# Shaping a minibinder against a DUF3800 domain-containing protein

The starting design is a 74-residue minibinder that lays two helices and an acidic loop against a DUF3800 domain-containing protein.

Target: MEQPKLMDFHRFLDEAGDTTFYGKGKRNIIGSNGVSNVFILGMVKIKDPLDEVRDKINSLQNKITNDEFYHVPSVVKKIKKTGYYLHATDDIGEIRKEMFDLMKTINCSFEAVVGRKNIERYETKHKGKEEYFYADLLSHLLKNKLTKHQKLVLHISERGKSTKNHNLELAFLKAKQRFSRVKGNTEVKTNVVFNVNYPTKDPLLNLADYYCWSVQRVFEKGEMRFYNFLRDQISLVVDLYDTENYGDWMNYYDNKKNPLTSKNKISPPKH

Starting binder: VLTLDDLGLDGMSPDEALDKLYSEYRKYAKKFKAKGLDFFDDDDDDEFLSSPEKEARKIKDVFEQAFFKVAERR

The first helix follows the target's loop from Asp248 to Asn258. The acidic stretch faces target Lys125, Lys174 and Arg178, while the second helix sets binder Phe68 against target Leu141, Leu236 and Val238.

All structures and outcomes here come from computation, with no affinity measured. Each variant is built on the baseline, the best design so far.

## 1. Positions 18, 29, 61 and 72

With leucine 18 to phenylalanine, alanine 29 to lysine, aspartate 61 to glutamate and glutamate 72 to aspartate applied, predicted binding is enhanced, and this becomes the baseline.

The pose shifts. Longer Glu61 keeps its salt bridge to target Arg181, adds one to Lys143 and lies against Arg178 and Val182. That may offset losses elsewhere: Asp72 keeps target Arg11 but releases Lys145, Phe18 keeps Asp254 but releases Lys257, and Lys29 only grazes the surface. No swap can be credited alone.

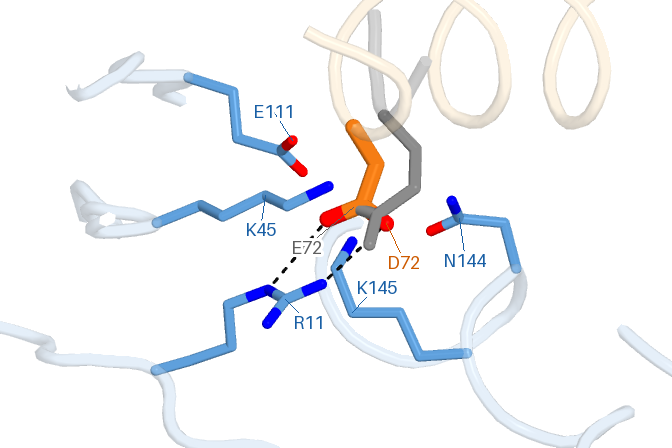
Glutamate 72 to aspartate near target Arg11 and Lys145, with the old side chain gray, the new one orange and target residues blue. Only one of the repeated predictions is pictured each time, with dashes for its possible hydrogen bonds; the text follows the consensus of the predictions, so the two can differ.

## 2. Positions 18 and 41

With phenylalanine 18 to arginine and aspartate 41 to glutamate in place, the modelled binder appears to underperform the baseline.

Arg18 gains a salt bridge to target Asp254, but Glu41 loses the one to Lys125, and binder Tyr22 loses its hydrogen bonds. The new charge pair seems insufficient compensation.

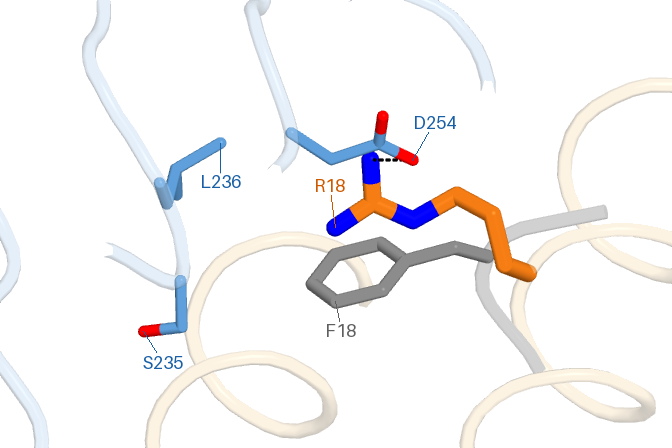
Phenylalanine 18 to arginine near target Leu236 and Asp254.

## 3. Positions 22 and 39

If tyrosine 22 to lysine and phenylalanine 39 to tyrosine go ahead, the baseline is predicted to be outperformed. Both swaps carry forward.

Lys22 trades tyrosine's extensive network around target Tyr252 and Asp254 for contact with Trp249. Tyr39 reaches target Thr243, where phenylalanine had no steady partner, and binder Glu64 now hydrogen-bonds to Tyr246. Perhaps this seating suits the second helix better.

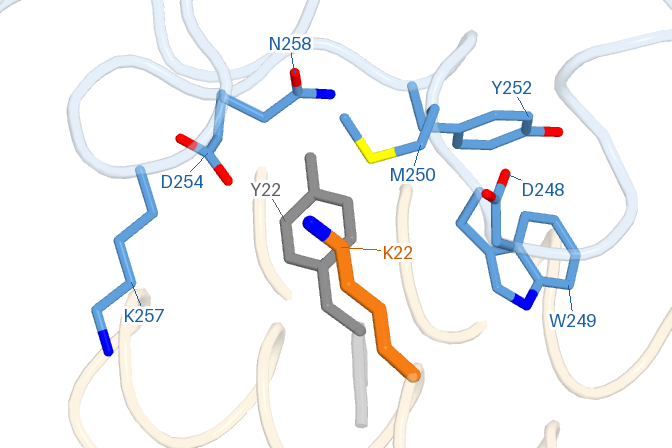
Tyrosine 22 to lysine near target Trp249, Tyr252 and Asp254.

## 4. Positions 64 and 65

Changing glutamate 64 to histidine and glutamine 65 to aspartate seems to hurt predicted binding badly.

His64 hydrogen-bonds to target His140 and Tyr252, abandoning Lys143 and Tyr246. Asp65 takes over the Lys143 salt bridge but loses glutamine's hydrogen bond to the Arg178 backbone. Moving the negative charge along the helix apparently cannot replace the original arrangement.

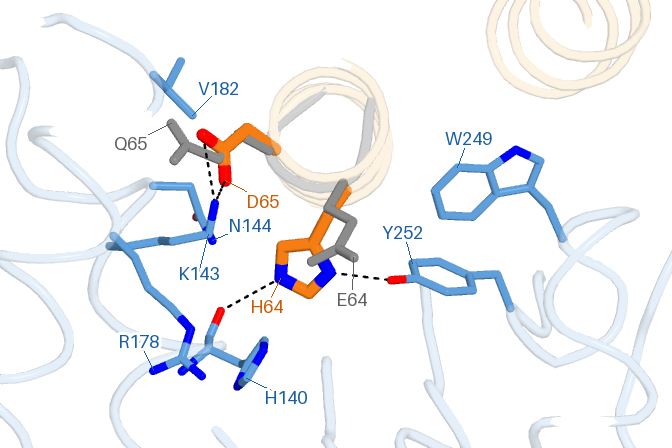
Glutamate 64 to histidine and glutamine 65 to aspartate near target His140, Lys143 and Tyr252.

## 5. Positions 25 and 65

With tyrosine 25 to methionine and glutamine 65 to aspartate applied, computed binding is sharply reduced.

Met25 retains target Trp249 but leaves Gly247. Asp65 rests on target Asn144 and Val182, again missing the Arg178 backbone, plausibly because it is shorter and cannot donate a side-chain hydrogen bond.

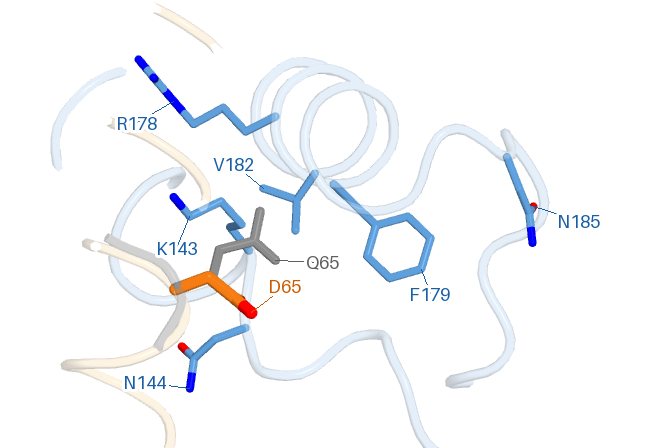
Glutamine 65 to aspartate near target Asn144, Arg178 and Val182.

## 6. Positions 3 and 61

With threonine 3 to tyrosine and glutamate 61 to glutamine in place, the binder is predicted to fall far short of the baseline.

Tyr3 touches target Lys183 just as threonine did. Gln61 preserves glutamate's length but loses both salt bridges, retaining only contact with target Arg181. Removing charge from this basic patch is the likelier cause.

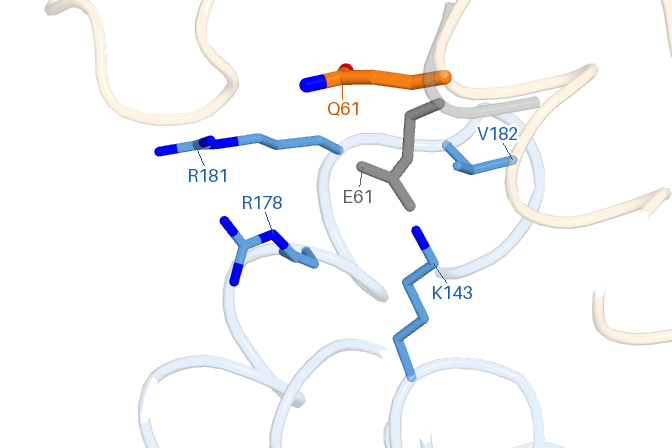
Glutamate 61 to glutamine near target Lys143, Arg178 and Arg181.

## 7. Positions 25 and 64

If tyrosine 25 to methionine and glutamate 64 to histidine go ahead, the baseline is expected to remain much the better binder.

Met25 again leaves target Gly247, and His64 exchanges Lys143, Tyr246 and Trp249 for Tyr252. Every pairing of Met25, His64 and Asp65 fares poorly, suggesting that more than one is costly.

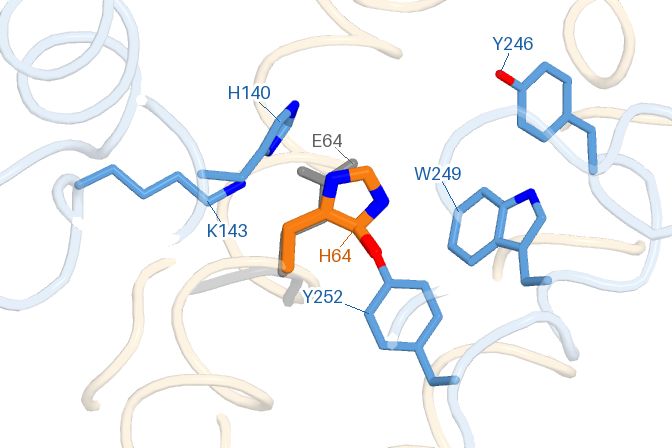
Glutamate 64 to histidine near target Lys143, Tyr246 and Tyr252.

## 8. Positions 1, 18, 67 and 72

Swapping valine 1 to leucine, phenylalanine 18 to tyrosine, phenylalanine 67 to threonine and aspartate 72 to glutamate seems to hurt greatly in the prediction.

Glu72 recovers target Lys145, Tyr18 stays on Asp254, and Leu1 only brushes Lys183. Thr67, small and poorly suited to helices, reaches target Leu236 but loses Trp249, while binder Glu64 releases Tyr246. These losses may outweigh the restored salt bridge.

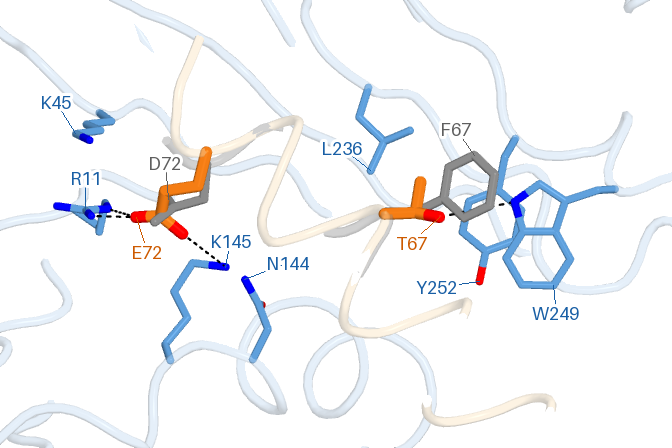
Aspartate 72 to glutamate and phenylalanine 67 to threonine near target Lys145, Trp249 and Tyr252.

## 9. Positions 2, 22, 67 and 71

With leucine 2 to phenylalanine, lysine 22 to arginine, phenylalanine 67 to leucine and alanine 71 to tyrosine applied, modelled binding drops steeply.

Phe2 remains peripheral, Leu67 keeps its aromatic neighbors, and Arg22 moves from target Trp249 to Asp248. Tyr71 reaches target Asp254 but loses alanine's backbone hydrogen bond to Ser235. Its bulk may disturb the seating, since binder Phe18 leaves Asp254 and Glu64 loses its Tyr246 bond.

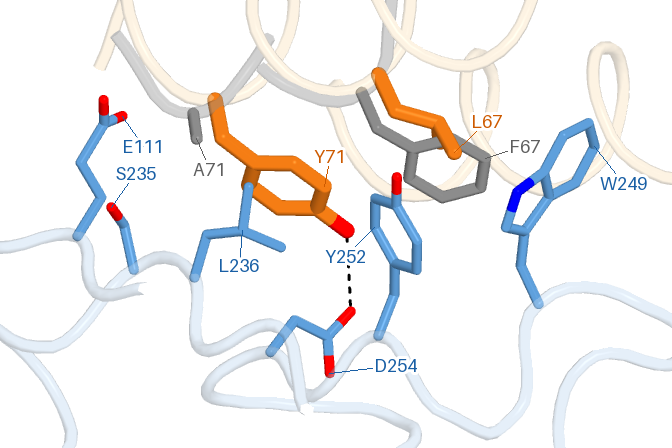
Alanine 71 to tyrosine and phenylalanine 67 to leucine near target Ser235, Trp249 and Asp254.

## 10. Positions 39, 43, 68 and 72

With tyrosine 39 to alanine, aspartate 43 to tyrosine, phenylalanine 68 to leucine and aspartate 72 to arginine in place, the predicted binder trails the baseline by far.

No reliable pose emerges, so only the old contacts offer clues. Asp43 paired with target Lys125, Lys174 and Arg178, Asp72 with Arg11. Removing both acids while shrinking two aromatic side chains plausibly takes away too much support.

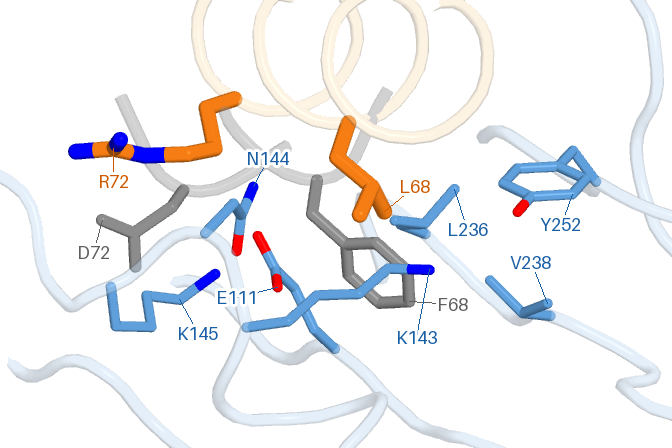
Phenylalanine 68 to leucine and aspartate 72 to arginine near target Glu111, Lys145 and Leu236.

## 11. Positions 64 and 65

If glutamate 64 to proline and glutamine 65 to asparagine go ahead, the baseline is predicted to bind far better.

The binder cannot be placed with confidence. Proline removes the charge facing target Lys143 and probably distorts the helix, while asparagine may be too short to reach Arg178.

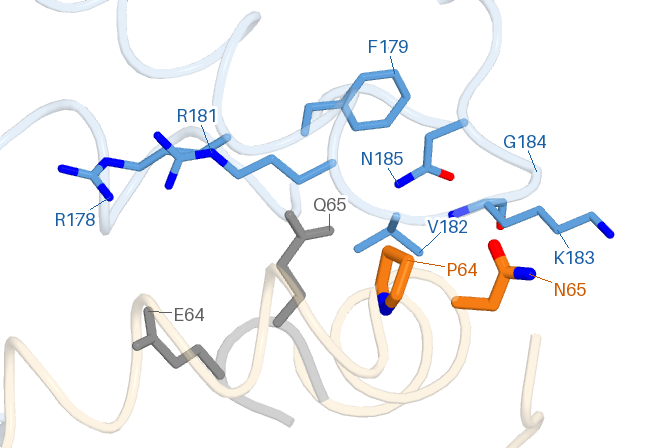
Glutamate 64 to proline and glutamine 65 to asparagine, overlaid on the baseline's pose near target Arg178, Arg181 and Val182.

## 12. Positions 22 and 60

Changing lysine 22 to methionine and lysine 60 to arginine seems to hurt computed binding.

Met22 keeps target Trp249, and Arg60 adds Trp249 contact and a hydrogen bond to the Tyr246 backbone. Binder Glu64 no longer nestles against Tyr246, but the contacts do not clearly explain the decline.

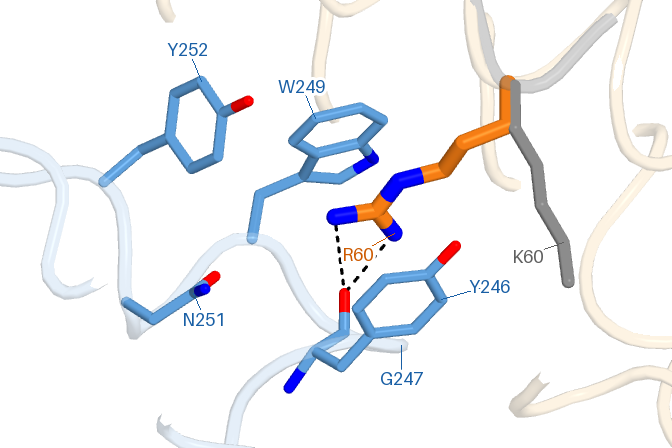
Lysine 60 to arginine near target Tyr246 and Trp249.

## 13. Positions 22 and 40

With lysine 22 to tyrosine and phenylalanine 40 to aspartate applied, predicted binding is greatly reduced.

Tyr22 rebuilds its network with target Tyr252 and Asp254, while Asp40 merely skims Thr243. Binder Asp41 loses target Lys125, and Glu64 loses packing against Tyr246. The reversal could be responsible, but so could removing a phenylalanine that may support the binder's own loop.

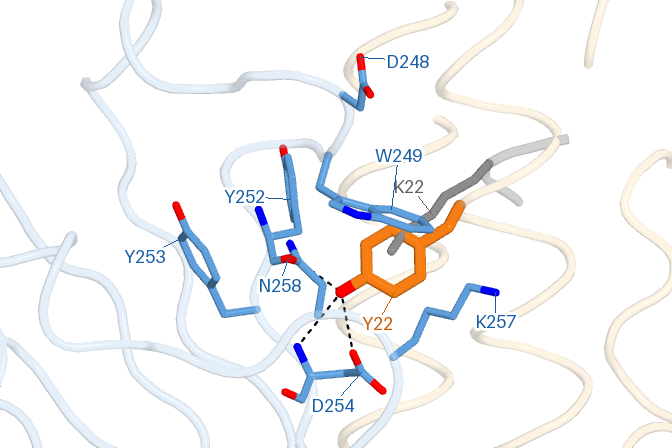
Lysine 22 to tyrosine near target Trp249, Tyr252 and Asp254.

## 14. Positions 22, 57, 67 and 68

With lysine 22 to glutamine, arginine 57 to tyrosine, phenylalanine 67 to tryptophan and phenylalanine 68 to methionine in place, the modelled binder lags far behind the baseline.

Gln22 and Tyr57 largely disengage, and Trp67 finds no new partner. Met68 reaches target Tyr252 but loses Val113, His140 and Val238, suggesting that a flexible chain fills this hydrophobic site less well than a ring.

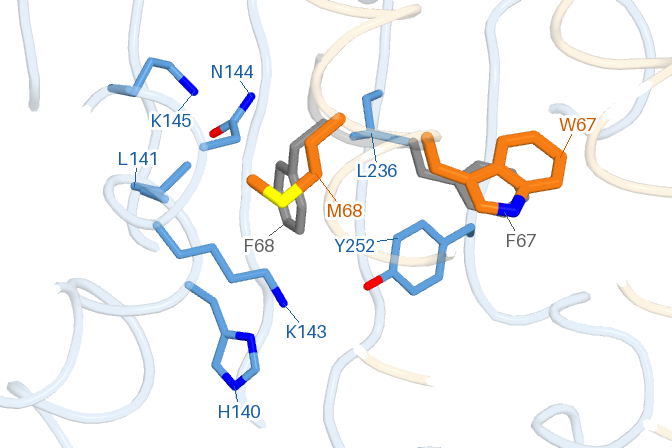
Phenylalanine 68 to methionine and phenylalanine 67 to tryptophan near target His140, Leu236 and Tyr252.

## 15. Positions 22, 29, 64 and 65

If lysine 22 to arginine, lysine 29 to methionine, glutamate 64 to aspartate and glutamine 65 to phenylalanine go ahead, the baseline is expected to stay the better binder.

Arg22 pairs with target Asp254, while Met29 leaves Gly247. Asp64 keeps target Lys143 but loses Tyr246, and Phe65 exchanges the Arg178 hydrogen bond for packing that includes Phe179 and Val182. Keeping the acid may explain why this drop is milder than with histidine or proline at 64.

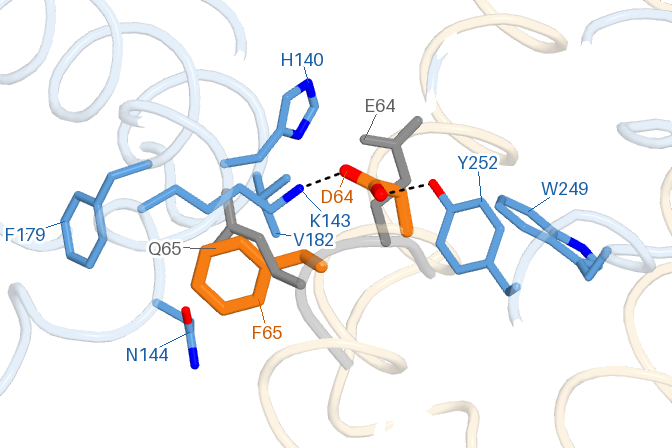
Glutamine 65 to phenylalanine and glutamate 64 to aspartate near target Lys143, Phe179 and Tyr252.

## What this target wants

Variant 3 is the best overall, predicted to bind far better than the start. It carries Phe18, Lys22, Lys29, Tyr39, Glu61 and Asp72.

Final binder: VLTLDDLGLDGMSPDEAFDKLKSEYRKYKKKFKAKGLDYFDDDDDDEFLSSPEKEARKIKEVFEQAFFKVADRR

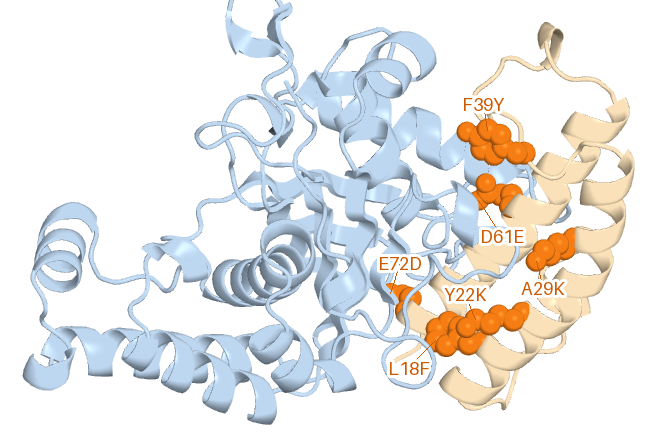
The whole final complex, with the target pale blue, the binder pale orange and side chains that differ from the start as orange spheres.

Because swaps always come in groups, preferences at single positions remain inferences. The predictions favor acids facing the target's basic residues: binder aspartates 41 to 43 near Lys125 and its neighbors, Glu61 between Lys143 and Arg181, and Asp72 beside Arg11. Binder Glu64 seems to need both charge and reach to join target Lys143 and Tyr246, with Gln65 donating a hydrogen bond to the Arg178 backbone.

They also favor binder Phe68 against target Val113, Leu236 and Val238, a small residue at 71, and binder Lys22, Tyr25 and Phe67 around target Trp249. They argue against neutralizing the acids, putting proline in the second helix, or chasing extra contacts that loosen binder Glu64's hold on target Tyr246.